A lysine projects from one of the target's helices and, in the starting model, is held between acidic side chains from both chains of an antibody Fv. The target is the nematode signal recognition particle 9 kDa protein. All structures and binding outcomes described here are computational predictions, not experimental measurements.

Target sequence: MTYFTNWDEFVKAVEKLHSMKPESCRFVTKYNHRDGKLSMKMTDDVVCVQFSTNQLQDVKRLEKLSASLMRSMVSFS

Starting Fv: VH: EVQLVESGGGLVKPGGSLKLSCAASGFTFSSVYMSWVRQSPEKRLEWVAEVLRLGGAKYYPDTLTGRFTISRDNAKNTLYLEMTSLRSEDTAMYYCASTGGGFDYWGQGTLVTVSA VL: DIVMTQSPSSLAVSVGEKVTMSCRSSQSFSESDVSKMYIAWFQQKPGQSPKMLIYWISNRASGVPDRFTGSGSGTDFTLTISSVQAEDLAVYYCKQDYLKSTFGGGTKLEIK

In silico complex, binder last:
Amino acid sequence: MTYFTNWDEFVKAVEKLHSMKPESCRFVTKYNHRDGKLSMKMTDDVVCVQFSTNQLQDVKRLEKLSASLMRSMVSFS
Amino acid sequence: EVQLVESGGGLVKPGGSLKLSCAASGFTFSSVYMSWVRQSPEKRLEWVAEVLRLGGAKYYPDTLTGRFTISRDNAKNTLYLEMTSLRSEDTAMYYCASTGGGFDYWGQGTLVTVSA
Amino acid sequence: DIVMTQSPSSLAVSVGEKVTMSCRSSQSFSESDVSKMYIAWFQQKPGQSPKMLIYWISNRASGVPDRFTGSGSGTDFTLTISSVQAEDLAVYYCKQDYLKSTFGGGTKLEIK
């Protein structure tokens, strides 16, 4: 599991992992109400990349990334 | 069949500007991230710009930041590279490419010559 | 920038010989599981655009013959051609694609 602290590095790692075999990837978002931390993870069960934040500006980035992933999966159908 | 066709290259004077285009067909353009890669007369390969599929993030080498701008129009299946303040060291064959994951798409290249 | 250093810069071999060429990065990429995603090898035959041979250190691209093998870890990566054929005359480039991609300087393979 690789934990990224830089957003651009995380986004590019997600792009590279997902573009390989999108159907083999899982995208997971978890919010912890107790510490206000939002985590996002992408994995193909071999490689796992993760980013965590408690900052509101990063939450908006994560929402936009999630929407982009969902659109890319739907546009193939 | 997959096609990437670059256009817009040519002869330009130092300090000039040029906009390259890459027309894509034969695959789902919006589903891949796209790059521009140039090859110098000495055969050195250099990545010059990339635009991600996800979120539209754009990346450039530090030495080219501010001079080159990549963009894509998914509705027209077209990738662009806008180059400004051109210098002689920018003389190269410019390839449109997508090589992420298992994809290996390259165009034939368009030649840019920067000469006084 | 991450510098990718290839060696040798050129070599000449006979058909049927084994060839190994190397690529070294100036820094390691993130933790082990992710680092493989960033390394690829390309072949460029005379007069042609580059063509991917290997991605993720060791995975052959579609249509690439079994004689091409990629390996490596950390900062050291290799491309091996187990039995060189005449059509393997090309320049071979390694590439890292962590955030801002860089290519190695290339290894020119000539056939005696």
């Amino acid at each position: 599991m690789t934990y990224f602290t830089n957003w651009d590095e995380f986004v590019k790692a997600v792009e590279k992992l997902h573009s390989m075999k999108p159907e083999s990837c899982r995208f997971v978002t978890k919010y912890n109400h107790r510490d206000g931390k939002l985590s996002m993870k992408m994995t193909d069960d071999v490689v796992c990349v993760q980013f965590s934040t408690n900052q509101l500006q990063d939450v908006k980035r994560l929402e936009k990334l999630s929407a982009s992933l969902m659109r890319s999966m739907v546009s193939f159908s | 069949e997959v096609q990437l066709v670059e256009s817009g290259g040519g002869l330009v004077k130092p300090g000039g500007s040029l906009k390259l285009s890459c027309a894509a067909s034969g695959f789902t353009f919006s589903s891949v991230y796209m790059s521009w890669v140039r090859q110098s007369p000495e055969k050195r390969l250099e990545w010059v710009a990339e635009v991600l599929r996800l979120g539209g993030a754009k990346y450039y080498p530090d030495t080219l930041t501010g001079r080159f701008t990549i963009s894509r129009d998914n509705a027209k299946n077209t990738l662009y590279l806008e180059m400004t303040s051109l210098r002689s060291e920018d003389t190269a064959m410019y390839y449109c490419a997508s090589t992420g994951g298992g994809f290996d798409y390259w165009g034939q290249g368009t030649l840019v010559t920067v000469s006084a | 920038d991450i510098v990718m250093t290839q060696s040798p810069s050129s070599l000449a071999v006979s058909v049927g010989e084994k060839v190994t060429m190397s690529c070294r990065s100036s820094q390691s990429f993130s933790e082990s599981d992710v680092s493989k995603m960033y390394i690829a090898w390309f072949q460029q035959k005379p007069g042609q655009s580059p063509k991917m041979l290997i991605y993720w250190i060791s995975n052959r691209a579609s249509g690439v013959p079994d004689r091409f093998t990629g390996s490596g870890s950390g900062t050291d990566f290799t491309l091996t051609i187990s039995s060189v054929q005449a059509e393997d005359l090309a320049v071979y480039y390694c590439k890292q694609d962590y955030l801002k991609s860089t290519f190695g300087g290339g290894t020119k393979l000539e056939i005696k």

Antibody residues are marked HC or LC and numbered sequentially along each chain; unmarked residues belong to the target. The lysine is K12, paired with HC E50 and LC D97, and it shares its helix with D8, E9, E15 and K16. CDR-H2 reaches across to a second helix around L65 and S68, while the light chain covers L17 and M20. Each mutant is compared with the baseline, the best design up to that point.

## HC S30→N and HC L52→K

The calculation disfavors HC S30→N together with HC L52→K. HC S30 has no lasting contact, whereas HC L52 rests against V11 and E15. The mutant has no reliable pose; a charge beside V11 may be the trouble, though this pair cannot establish that.

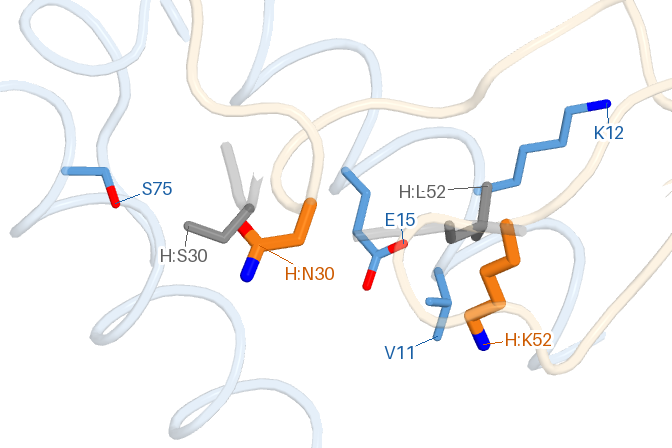
HC L52→K and HC S30→N with target V11, K12, E15 and S75; old side chains are gray, new ones orange and target residues blue. Dashes in these pictures mark polar contacts in a single prediction; a bond that most other predictions lack is treated as absent in the text.

## LC Y38→P

LC Y38→P comes out behind in the prediction. The tyrosine lies against K16, and no trustworthy model places the proline. Besides removing the ring, proline restricts the backbone and may distort CDR-L1.

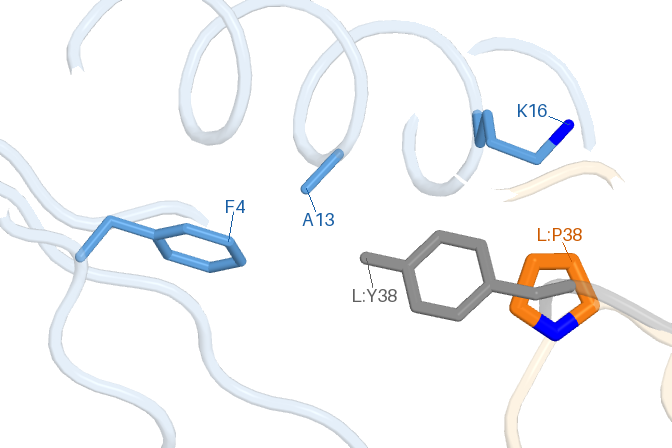
LC Y38→P, laid onto the baseline pose, with target F4, A13 and K16.

## HC Y33→R and LC M37→G

Combining HC Y33→R with LC M37→G is predicted to weaken binding greatly. HC Y33 contacts E15 and hydrogen-bonds to K16, while LC M37 lies across A13, K16 and L17. The mutant's placement is uncertain, and either the added charge or the missing methionine side chain could be responsible.

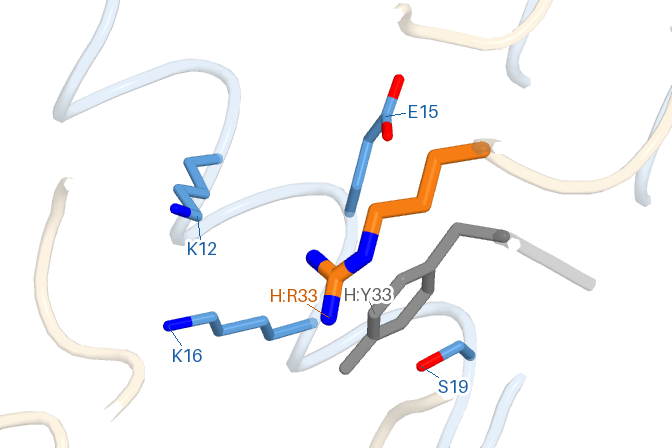
HC Y33→R with target K12, E15, K16 and S19.

## HC G55→K and LC L99→I

The mutant carrying HC G55→K and LC L99→I is disfavored by the calculation. HC G55 makes a backbone hydrogen bond to S68; LC L99 makes one to K12 and fits against D8, E9 and K12. With no dependable pose, we cannot separate the effect of the new charge from that of branching nearer the backbone.

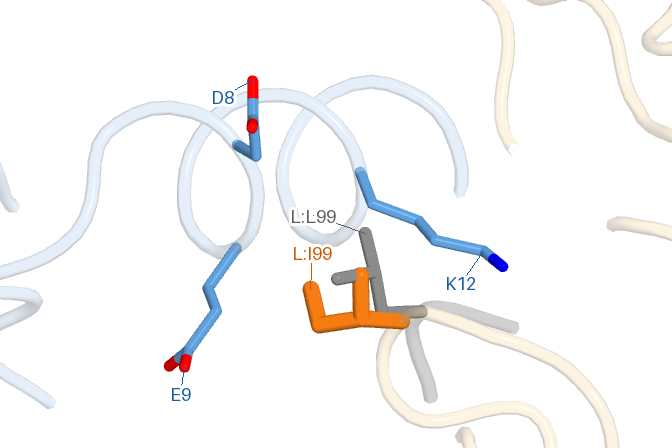
LC L99→I with target D8, E9 and K12.

## HC G101→F

HC G101→F falls far behind in the prediction. This CDR-H3 glycine only grazes S19 and M20, and the mutant finds no convincing pose. There may be no room for a ring, or the loop may need glycine's flexibility.

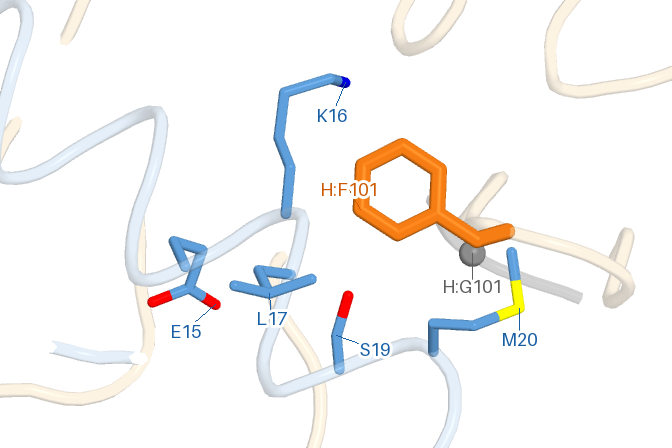
HC G101→F, laid onto the baseline pose, with target E15, K16, L17, S19 and M20.

## HC E50→A

HC E50→A is strongly disfavored by the calculation. Alanine cannot make the glutamate's salt bridge to K12, and the complex is no longer placed with confidence. I infer that this charge pair helps anchor the antibody.

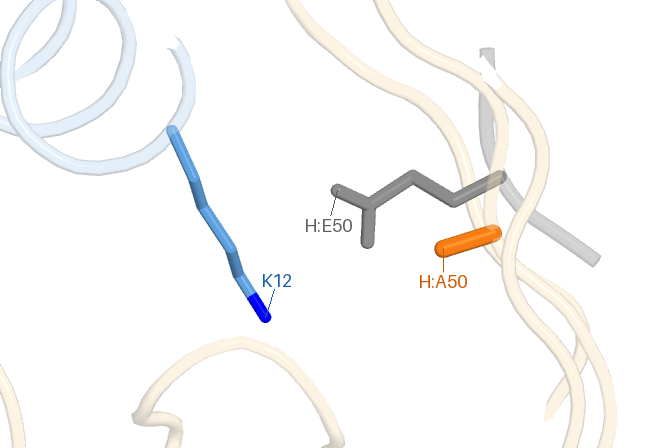
HC E50→A with target K12.

## HC Y33→F and LC L99→V

Together, HC Y33→F and LC L99→V are predicted to weaken binding. Phenylalanine lacks the hydroxyl available for bonding to K16, and valine offers less reach toward D8, E9 and K12. No reliable pose shows which matters.

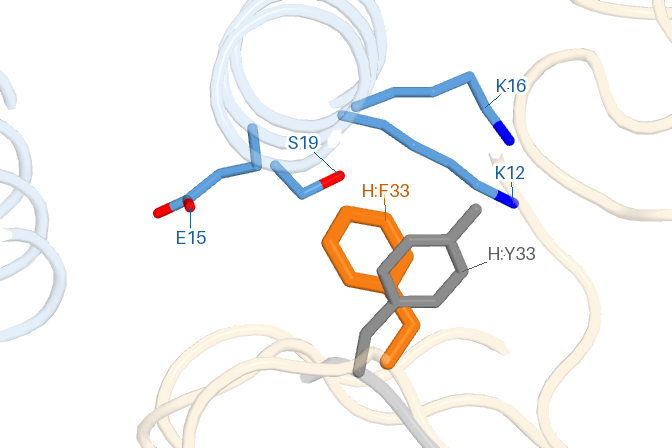
HC Y33→F with target K12, E15, K16 and S19.

## HC Y33→F and LC D97→E

HC Y33→F paired with LC D97→E comes out behind in the prediction. LC D97 forms salt bridges to K12 and K16, and a longer acid might fit that geometry poorly. But the pose is unresolved, and the phenylalanine could equally be the cause.

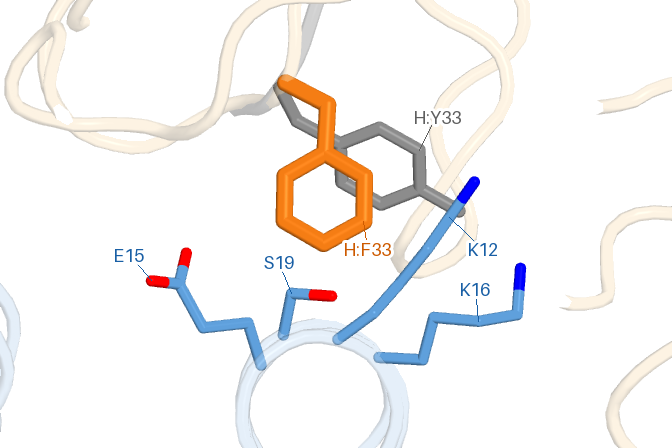
HC Y33→F, here in the mutant with LC D97→E, with target K12, E15, K16 and S19.

## HC G100→Y

The calculation heavily disfavors HC G100→Y. The glycine just brushes S19, and the tyrosine mutant cannot be positioned reliably. As at HC G101, a slight contact apparently does not mean spare room for an aromatic ring.

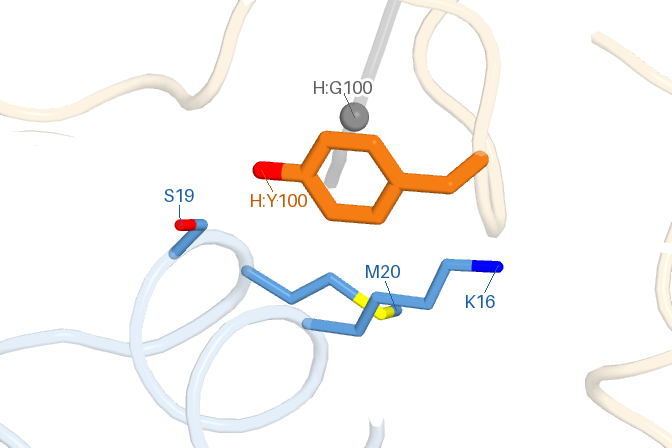
HC G100→Y with target K16, S19 and M20.

## HC L52→K

On its own, HC L52→K is predicted to weaken binding sharply. No credible pose replaces the leucine's fit against V11 and E15. Although E15 is acidic, lysine would also bring charge near V11 and K12, so a nonpolar side chain probably suits better. The contacts do not explain why the loss is milder alongside HC S30→N.

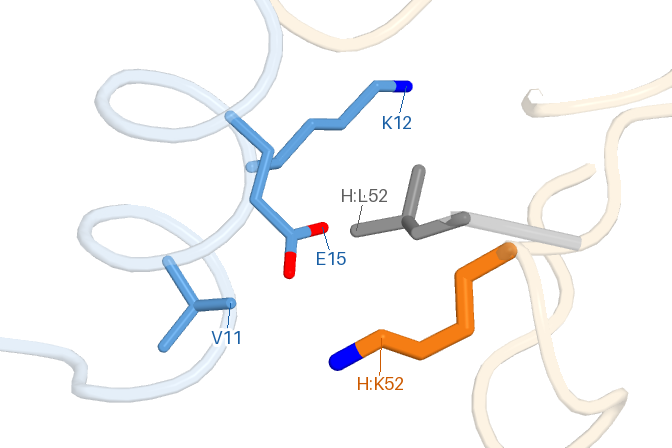
HC L52→K with target V11, K12 and E15.

## HC Y59→H

HC Y59→H is favored by the calculation and joins the baseline. Tyrosine leans on D8, whereas the smaller histidine hardly reaches it, and HC E50 now packs against K12 as well as pairing with its charge. The benefit may be indirect, with the smaller ring letting that pair settle closer.

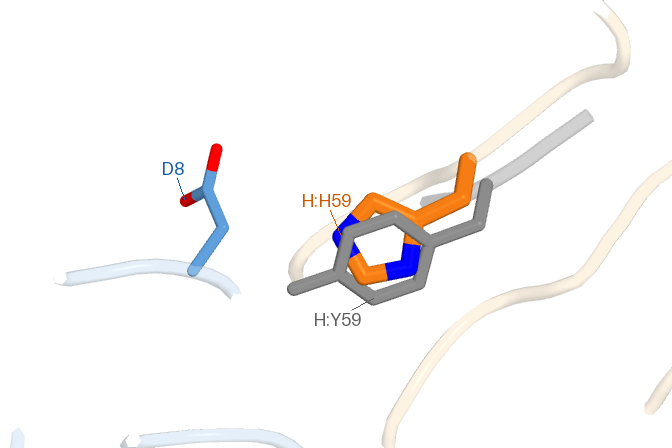
HC Y59→H with target D8.

## LC Y98→K

LC Y98→K is predicted to strengthen binding and is carried forward. Lysine keeps the packing against E9 but exchanges a hydrogen bond for a salt bridge, a plausible advantage beside an acid. Elsewhere, HC R53 gains a hydrogen bond to S72 and LC V34 meets F4, while LC Y38 leaves K16. That last contact therefore seems dispensable, which points toward a backbone problem with the earlier proline.

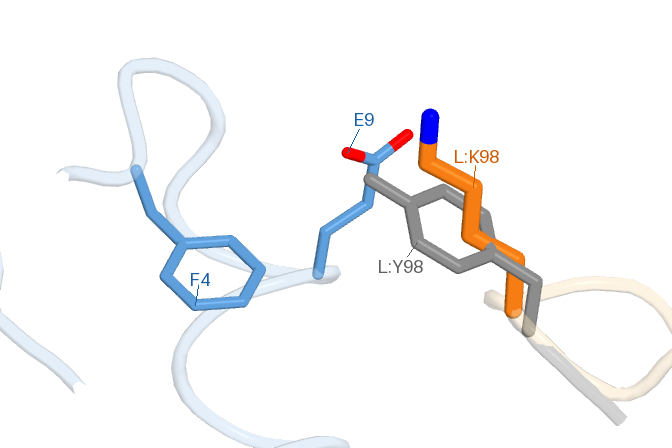
LC Y98→K with target F4 and E9.

## HC Y33→R

HC Y33→R alone leaves the prediction about level, and the baseline stands. The tyrosine, which now only packs against E15, gives way to a positive charge near K12 and K16, and HC R53 loses its packing on H18. The contacts do not explain this tolerance. It casts suspicion on LC M37→G in the earlier pair, although the baseline has since changed.

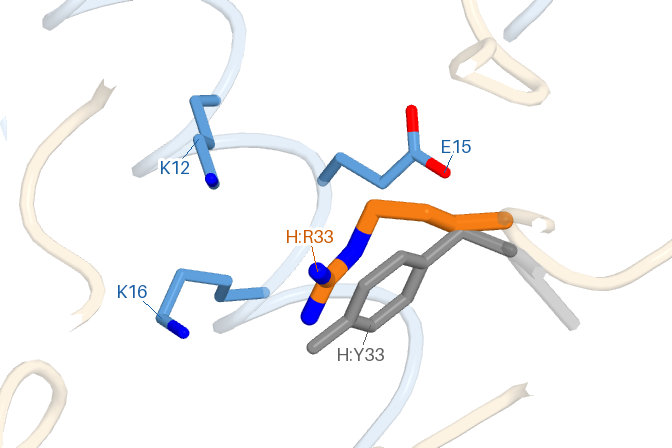
HC Y33→R with target K12, E15 and K16.

## HC Y33→H and HC E50→D

HC Y33→H with HC E50→D makes little predicted difference and is not retained. Histidine scarcely contacts E15, and aspartate keeps the K12 salt bridge without the packing. HC R53 loses its E15 salt bridge and H18 packing, and LC L99 no longer packs against K12. Compared with alanine, the result suggests that charge matters more than length at HC position 50.

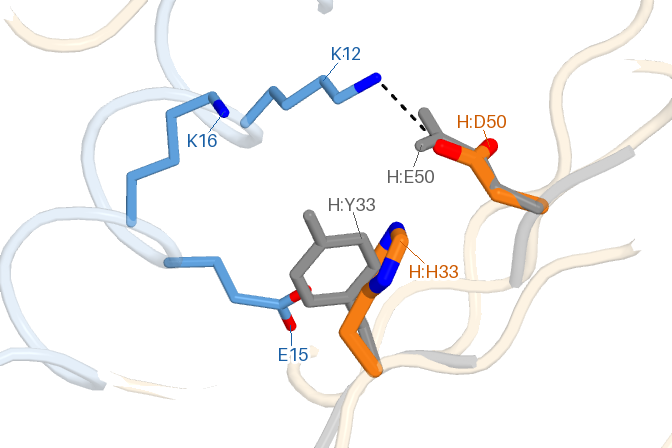
HC E50→D and HC Y33→H with target K12, E15 and K16.

## LC D33→S

The calculation is essentially indifferent to LC D33→S, so the aspartate stays. Both side chains only skim V46 and V47, and LC V34 loses contact with V47. This loop edge seems to contribute little.

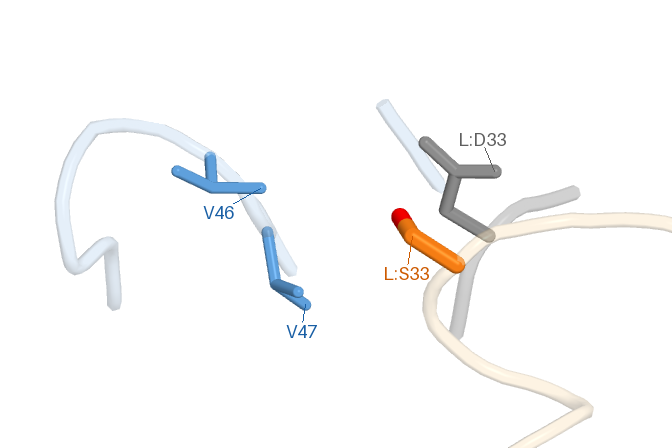
LC D33→S with target V46 and V47.

## HC Y33→R and HC G55→I

HC Y33→R with HC G55→I comes out ahead in the prediction, and both enter the baseline. Isoleucine preserves the backbone hydrogen bond to S68 and adds packing against V11, K64 and L65, while HC R53 gains a hydrogen bond to S19. HC R33 again sits near K12 and K16.

Since the arginine alone is neutral on the same baseline, the isoleucine probably supplies the gain by covering nonpolar surface between the helices. The earlier lysine would suit that surface less well, though it is never tested alone.

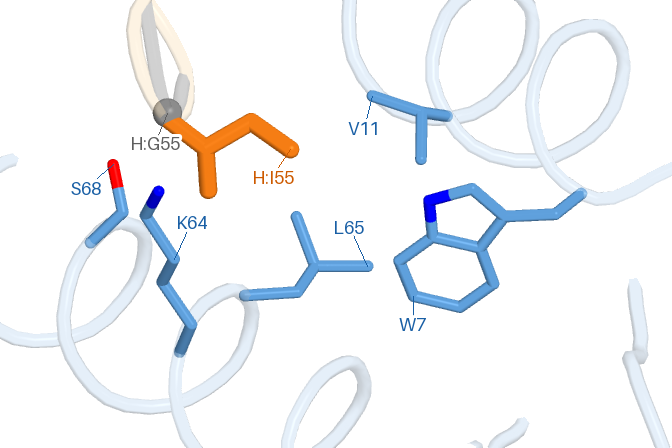
HC G55→I with target W7, V11, K64, L65 and S68.

## HC V32→T

HC V32→T leaves predicted binding about the same and is not adopted. Valine is marginally in touch with E15, and threonine makes no persistent contact. LC D97 gains a backbone hydrogen bond to K16, without evident benefit.

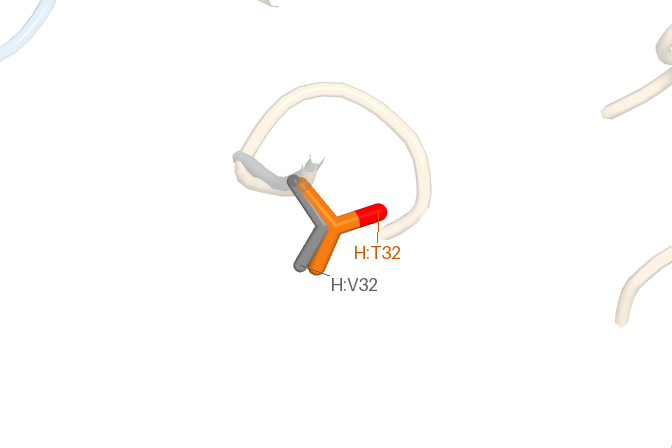
HC V32→T, with no target residue near enough to be drawn.

## The final design and the site's preferences

The best design carries HC Y33→R, HC G55→I, HC Y59→H and LC Y98→K. It comes out far ahead of the start in the prediction, though its modelled interface is only moderately certain.

Final Fv: VH: EVQLVESGGGLVKPGGSLKLSCAASGFTFSSVRMSWVRQSPEKRLEWVAEVLRLIGAKHYPDTLTGRFTISRDNAKNTLYLEMTSLRSEDTAMYYCASTGGGFDYWGQGTLVTVSA VL: DIVMTQSPSSLAVSVGEKVTMSCRSSQSFSESDVSKMYIAWFQQKPGQSPKMLIYWISNRASGVPDRFTGSGSGTDFTLTISSVQAEDLAVYYCKQDKLKSTFGGGTKLEIK

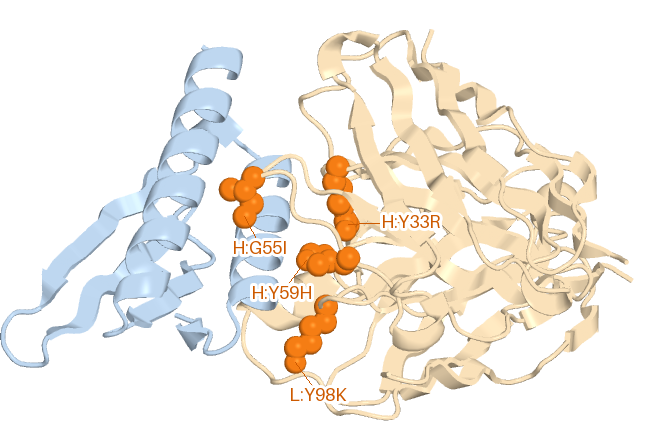
The final complex, with the target pale blue, the antibody pale orange and the substituted side chains as orange spheres.

The predictions favor acids facing the target's lysines: HC E50 at K12, and LC D97 at K12 and K16. They also favor nonpolar bulk in CDR-H2, where HC L52, HC L54 and HC I55 cover the surface around V11, V14, L65 and L69. HC R53 adds polar contacts to E15, H18, S19 and S72. LC M37 covers A13 and L17, LC Y55 and LC W56 meet M20, and LC L99 lies against D8 and E9, though their individual contributions are not isolated.

Histidine is preferred to tyrosine at HC position 59, and lysine to tyrosine at LC position 98, although the E9 salt bridge is not a steady feature of the final model. HC positions 32 and 33 and LC position 33 show some latitude. The calculations argue against removing the acid at HC E50, putting lysine at HC L52 or proline at LC Y38, and placing aromatic rings at HC G100 or HC G101.